Tuning a helical minibinder against a pyridoxamine 5'-phosphate oxidase family protein

The target was a pyridoxamine 5'-phosphate oxidase family protein from an Opitutaceae bacterium: MNENQIEKLHGLLKDFSTVMLVTMDDGESHARPMAVAHVDENTDLWLFTSRDSAKVREIKADTRVQVLGQEGWANCVVLAGHAQVVDDRAKIRELWKPALKAWFPDGAEDQNIMLLYIKGERAEYWDSTGMNRFSYLYQTIKAVATGTTPKIREGDQHGTVTLAQPVRAAVDPSI

The starting binder was a 76-residue miniprotein: SPADDMKQGVALFIDRWDTLLENPALARKKYKAMKKMYKKLLKQAKSKKDKKKVRNDNKIFEALYAAHKAEAKRRQ

Predicted structure:
Amino acid sequence: MNENQIEKLHGLLKDFSTVMLVTMDDGESHARPMAVAHVDENTDLWLFTSRDSAKVREIKADTRVQVLGQEGWANCVVLAGHAQVVDDRAKIRELWKPALKAWFPDGAEDQNIMLLYIKGERAEYWDSTGMNRFSYLYQTIKAVATGTTPKIREGDQHGTVTLAQPVRAAVDPSI
Amino acid sequence: SPADDMKQGVALFIDRWDTLLENPALARKKYKAMKKMYKKLLKQAKSKKDKKKVRNDNKIFEALYAAHKAEAKRRQ
Repeated sequence: MNENQIEKLHGLLKDFSTVMLVTMDDGESHARPMAVAHVDENTDLWLFTSRDSAKVREIKADTRVQVLGQEGWANCVVLAGHAQVVDDRAKIRELWKPALKAWFPDGAEDQNIMLLYIKGERAEYWDSTGMNRFSYLYQTIKAVATGTTPKIREGDQHGTVTLAQPVRAAVDPSI
Repeated sequence: SPADDMKQGVALFIDRWDTLLENPALARKKYKAMKKMYKKLLKQAKSKKDKKKVRNDNKIFEALYAAHKAEAKRRQ
């Protein structure tokens, strides 16, 4: 049933209508809630944003981001990766919904609506079935260092794992 | 769902917070649009649980707009 940790992570991410996005700005991290437009099956995220928001400039200067999802206390995800600002009208039309009209009155053609594409590289999650914890890394250009393999067997819904410490790029900017 | 849509609307207001501080007339316009959206979503929400979520998030939005309006005045 839960044979694939990517599938489990995807299921958790789909439950979040909003997430916290952490960006870098001149050595400081900034965070704000973001509207989730879509969760791809590979766990990449699409977020709605406004062209005139400060985070668009921040992401263009430094693409490293973290995404934090929490629904109640039992479903939590921390995702680290890279963001792209996307001005693709076809994709915006695909993801468009009527409730956005309050913010984008010209619909999917509104010049102020844009997307953020978040390519996840590392994630940790805690699910509602009792503190299952998983950390995994996507393929990346950078070398991936992990000292720990999850101890939870696939199809087994119990237990805890000891994981290597996650990389916390958004919390500790270096010179 | 209507509850998700209301929550996302609040997030979009926060996303534009600083930009709207520079343009109080646009902020008022977006406030009115959010009120209209709230009434529509409240009608669309079918369960009492979802109606409560929509109402609670609207209370949060009203408090956020009041704080935003006060800050915009302070910068004038």

The site on the target took in strand residues T18 and R32 to V36, a polar patch around S50, D52 and K55, and the stretch from K97 to P105, which includes a short helix ending at W103. The binder laid its first helix across this surface, while its second met the target around A99, A102 and W103. All structures and binding effects here, however plausible, were computed rather than measured. Each mutant was built on the best design so far, called the reference, and compared with it.

The first mutation was F to Q at position 13, and the predicted grip on the target loosened greatly. F13, in the binder's first helix, had rested against the target's W103. With glutamine there, no reliable bound arrangement emerged. A flexible, polar amide was probably a poor substitute for a phenyl ring beside tryptophan. The starting design remained the reference.

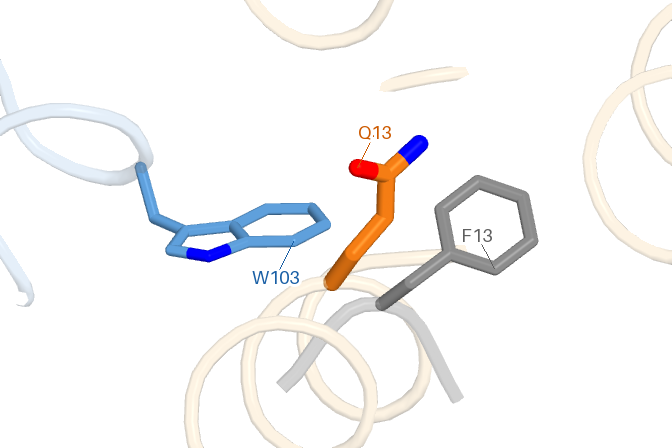
F to Q at position 13 beside target W103, with the old side chain gray, the new one orange and the target's residues blue. Each close-up shows one of several predicted models, with close polar atoms joined by dashes; the text goes by what most predictions agree on, which may be fewer bonds.

With K to R at position 30, predicted binding improved. This lysine in the second helix had lain against the target's W103 and hydrogen-bonded to its backbone. Arginine stayed against W103, moved the hydrogen bond to the backbone of target A102 and also reached target P105, although binder R16 lost touch with W103. The broad guanidinium group may have suited the exposed carbonyls at the end of the target's helix. This mutant became the reference.

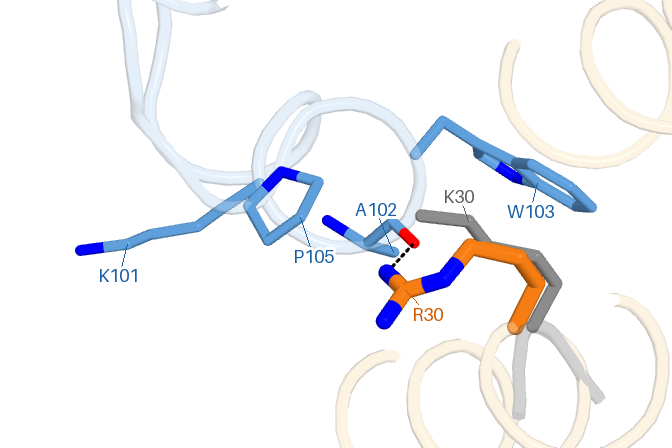
K to R at position 30, with target K101, A102, W103 and P105.

With K to R at position 7 in place, the target was predicted to be engaged about as well as by the reference. Both side chains leaned on the target's T18 from the first helix. Either long, positively charged residue could apparently supply that contact, and the lysine stayed.

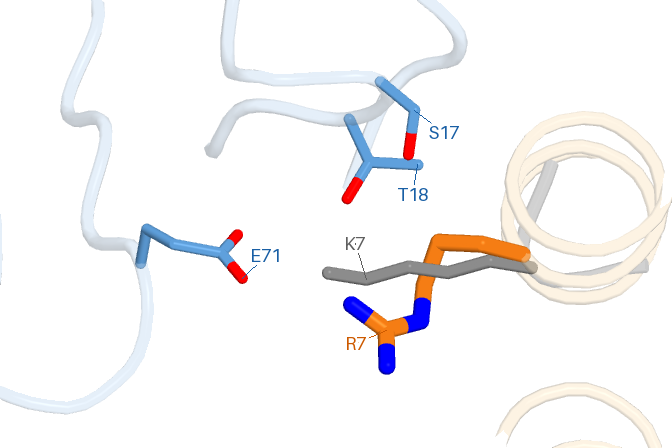
K to R at position 7, with target S17, T18 and E71.

Changing D to T at position 15 loosened the modelled grip sharply. The aspartate, in the first helix, had hydrogen-bonded to the side chain and backbone of target S50 and formed a salt bridge with target K55. The mutant could not be placed on the target with confidence. Threonine is neutral and has less reach, so it probably could not satisfy this polar patch. D15 was kept.

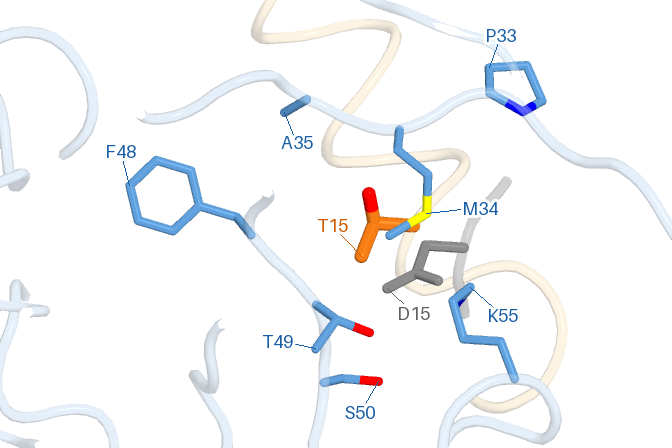
D to T at position 15, with target residues including T49, S50 and K55.

For A to I at position 11, computed binding suffered badly. The alanine's methyl group had sat against the target's P33 and M34, and isoleucine left no trustworthy model of the complex. The first helix likely ran too close to the target's strand here to admit a bulky, branched side chain. The reference kept its alanine.

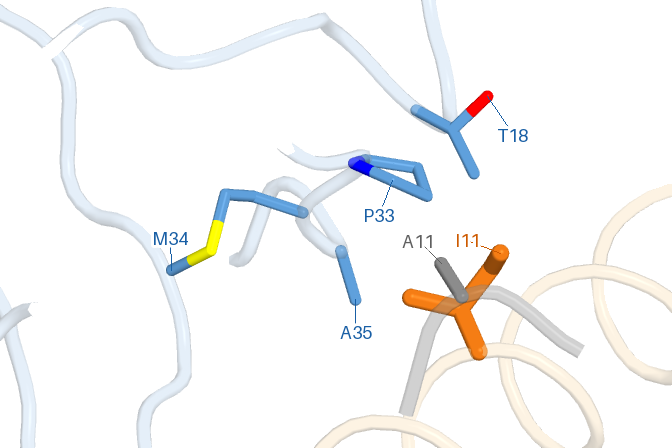
A to I at position 11, with target T18, P33, M34 and A35.

With G to L at position 9, the target was predicted to be engaged better than by the reference. Glycine had offered only a backbone hydrogen bond to the target's W103. Leucine preserved that bond and added nonpolar contact with target A99, A102 and W103. It seemed to fill vacant space against the target's helix, and it may also have steadied the binder's first helix, since leucine favors helices far more than glycine does. The mutation joined R30 in the new reference.

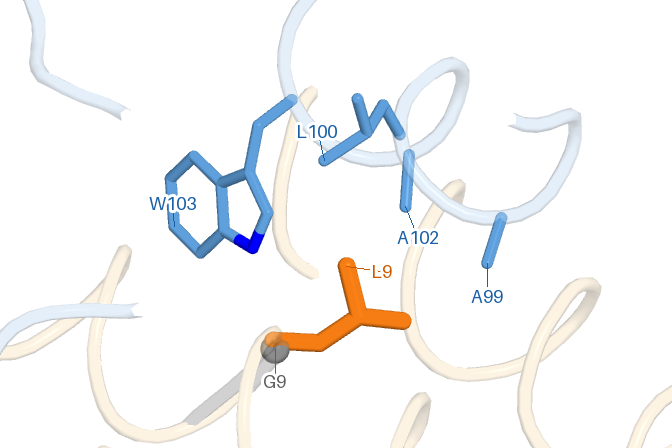
G to L at position 9, with target A99, L100, A102 and W103.

The predicted grip loosened with F to W at position 13. Tryptophan lay against the target's W103 as phenylalanine had, but the binder's M34 lost contact with target A102. The larger ring may have disturbed the fit of the neighboring helix. Together with the glutamine mutant, this suggested that both nonpolar character and size mattered here, and F13 stayed.

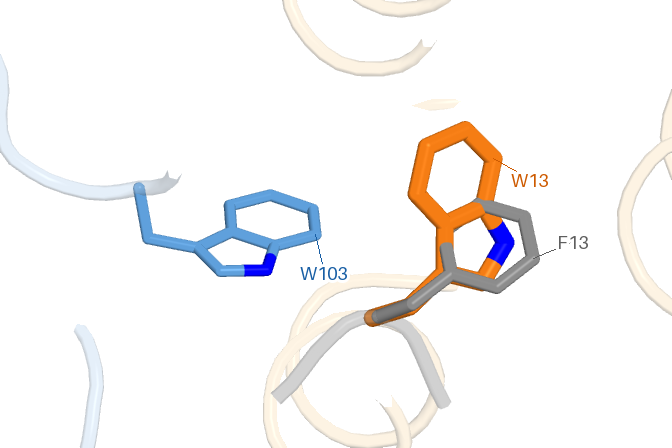
F to W at position 13, with target W103.

As for R to E at position 16, modelled binding suffered. In the reference, this first-helix arginine touched the target's S50 and W103 and formed a salt bridge with target D52. Glutamate hydrogen-bonded to S50 and still touched W103, but it lost the bridge and brought a negative charge near D52, which was probably unfavorable. Elsewhere, binder R30 gained a hydrogen bond to the W103 backbone, while binder L9 lost its hold on W103 and binder A11 no longer met target M34. The mutation was dropped.

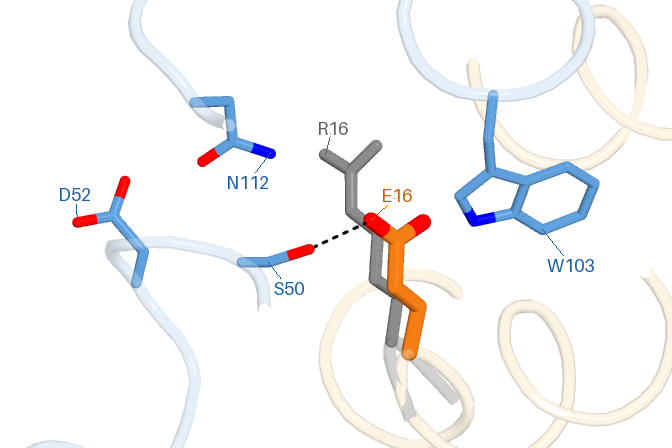
R to E at position 16, with target S50, D52, W103 and N112.

With Q to I at position 8, the target was expected to be engaged less well than by the reference. From the first helix, the glutamine had hydrogen-bonded to target K97 and the backbones of target S17 and V36, while resting on S17 and A35. Isoleucine touched S17, A35 and K97, but its hydrocarbon side chain could make none of those bonds. New contacts from binder L12 to target A35 and from binder R16 to the W103 backbone apparently did not compensate. Q8 was retained.

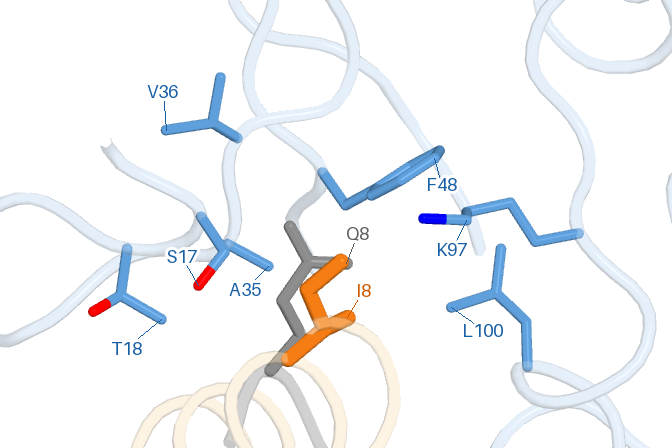
Q to I at position 8, with target residues including S17, A35, V36 and K97.

The computed grip weakened on changing L to S at position 41. This leucine in the second helix had only grazed the target's A99, and serine made no lasting contact with the target. So faint a contact hardly explained the result, but binder M34 and M37 also both lost touch with target A102. Leucine may have helped hold the second helix in position, and it stayed in the reference.

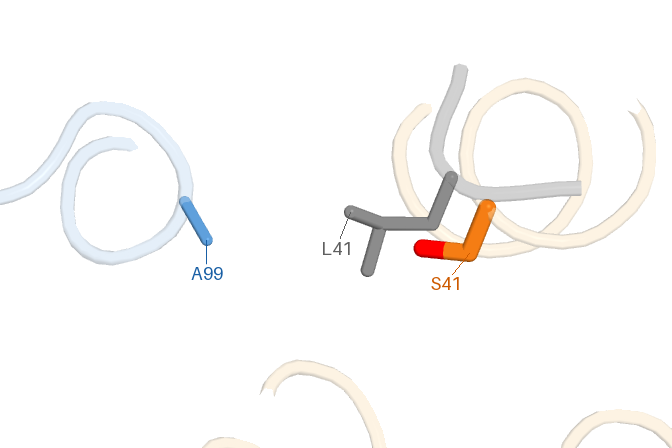
L to S at position 41, with target A99.

In the case of L to I at position 12, predicted binding improved. Leucine had reached from the first helix to the target's W103 and F104, whereas isoleucine lay against target A35 and W103. Binder R16 gained a hydrogen bond to the W103 backbone, but binder A11 lost contact with target M34, and binder D15 lost hydrogen bonds to target T49 and the S50 backbone. These mixed changes did not clearly explain the gain, though branching nearer the backbone may have fitted the space between the target's strand and helix better. I12 was carried forward with L9 and R30.

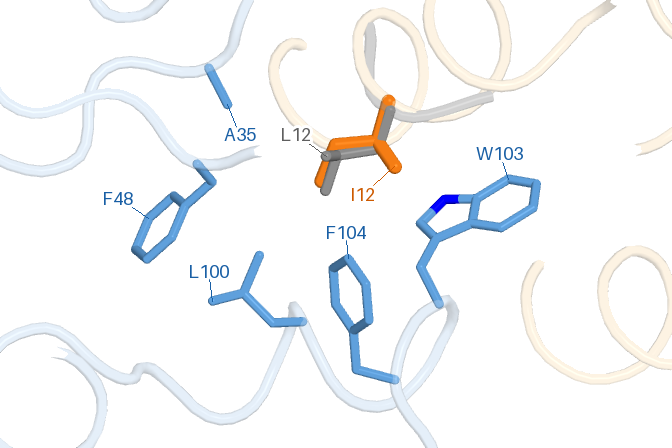
L to I at position 12, with target residues including A35, W103 and F104.

With D to T at position 5 in place, the modelled hold on the target was weaker than the reference's. Near the start of the first helix, aspartate had formed a salt bridge with target K97 and touched both K97 and A99. Threonine stayed against K97 but offered a neutral hydrogen bond, and it no longer met A99. Binder L9 traded target A102 for L100, binder I12 reached target F104, and binder F61 reached W103. The lost charge pairing probably outweighed these additions, and D5 was kept.

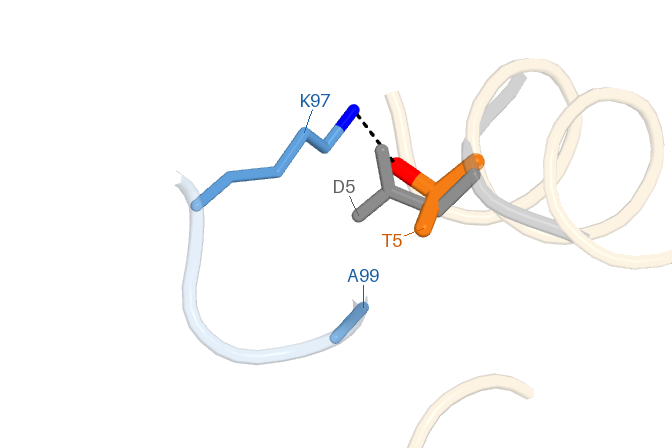
D to T at position 5, with target K97 and A99.

The predicted grip slackened with Q to E at position 8. Glutamate still rested on the target's S17 and A35 and formed a salt bridge with target K97, but the hydrogen bonds to the S17 and V36 backbones disappeared. An amide can both donate and accept hydrogen bonds, whereas a carboxylate only accepts them, which likely made glutamine the better partner for the target's main chain. The reference was unchanged.

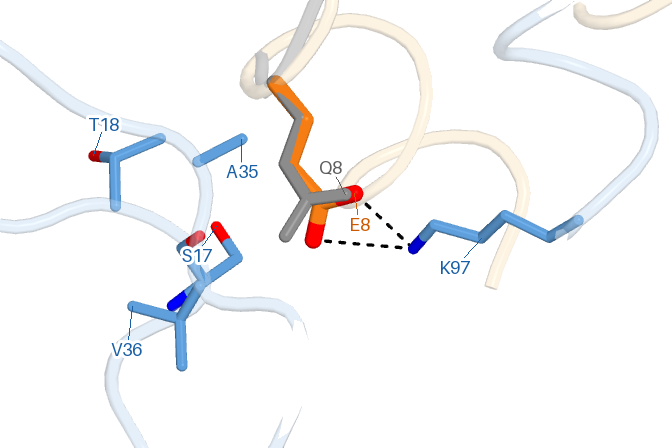
Q to E at position 8, with target residues including S17, V36 and K97.

Turning to R to Q at position 30, computed binding suffered. Glutamine touched the target's W103 and hydrogen-bonded to its backbone, much as the original lysine had, and binder F61 also came against W103. Arginine's bond to the backbone of target A102 and its contact with target P105 were gone. Both lysine and glutamine had missed these contacts and fared less well, suggesting that arginine's reach was what counted. R30 stayed.

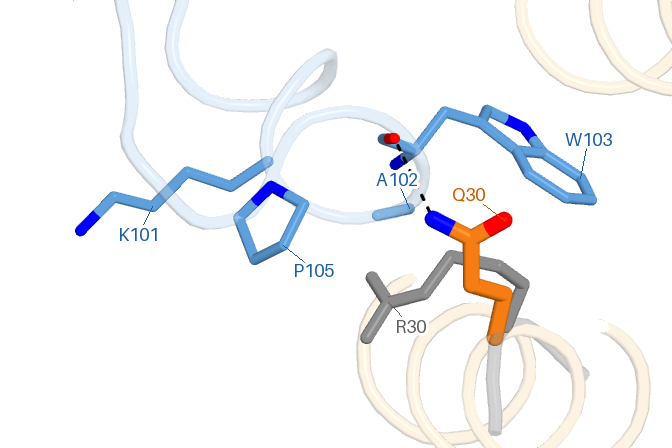
R to Q at position 30, with target K101, A102, W103 and P105.

With Q to W at position 8, the target was predicted to be engaged far worse than by the reference. Tryptophan retained hydrogen bonds to the backbones of target S17 and V36 and spread over more of the target, including A37, F48 and L100. However, the hydrogen bond to target K97 vanished, binder D5 no longer lay snugly against K97, and binder K7 left target T18. The contacts alone did not account for so large a drop, but the bulky ring may have crowded the site and displaced the start of the helix. Glutamine was kept.

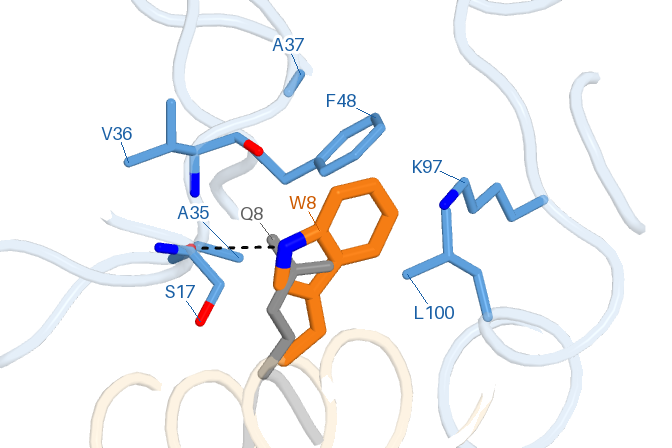
Q to W at position 8, with target residues including S17, V36, F48, K97 and L100.

The modelled grip neither tightened nor loosened appreciably with R to K at position 16. Arginine had touched target S50, paired with target D52 and hydrogen-bonded to the W103 backbone. Lysine instead hydrogen-bonded to S50 and lay against target W103 and F104. The salt bridge therefore seemed dispensable, and the earlier glutamate may have fared worse mainly because of its negative charge. The reference kept R16.

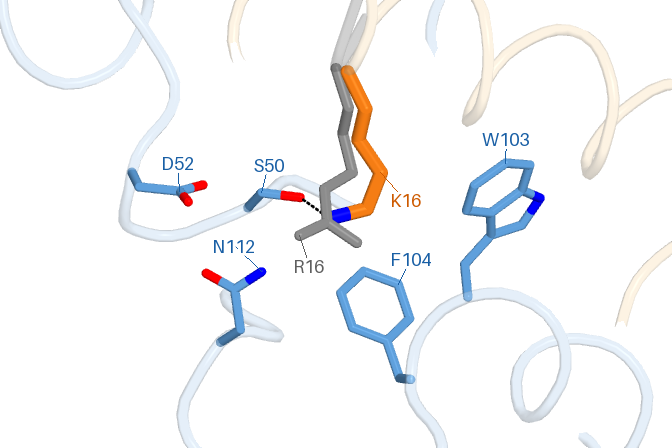
R to K at position 16, with target residues including S50, D52, W103 and F104.

The best design overall carried G to L at position 9, L to I at position 12 and K to R at position 30. It had a confidently modelled interface and was predicted to bind far better than the starting design. Its sequence was: SPADDMKQLVAIFIDRWDTLLENPALARKRYKAMKKMYKKLLKQAKSKKDKKKVRNDNKIFEALYAAHKAEAKRRQ

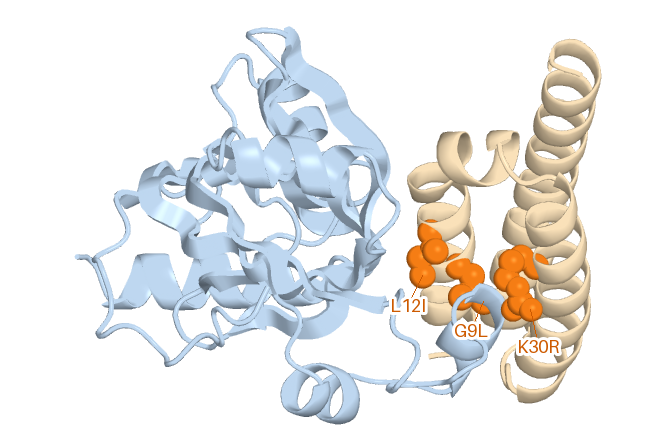
The whole final complex, with the target pale blue, the binder pale orange and the side chains that differ from the start as orange spheres.

For this target, the predictions favored a close-fitting nonpolar surface around its W103 and the adjoining helix: leucine at binder position 9, isoleucine at 12 and phenylalanine at 13. The binder's second helix did best with arginine at 30, reaching the target's A102 backbone and P105, and with leucine at 41, which may have supported binder M34 and M37. On the polar side, the predictions favored glutamine at 8 for the target's backbone and K97, aspartate at 5 and 15 opposite target K97 and K55, and either arginine or lysine at 7 and 16. They argued against adding bulk at 8, 11 or 13, putting a polar residue at 13 or 41, removing the negative charge at 5 or 15, and introducing one at 8 or 16.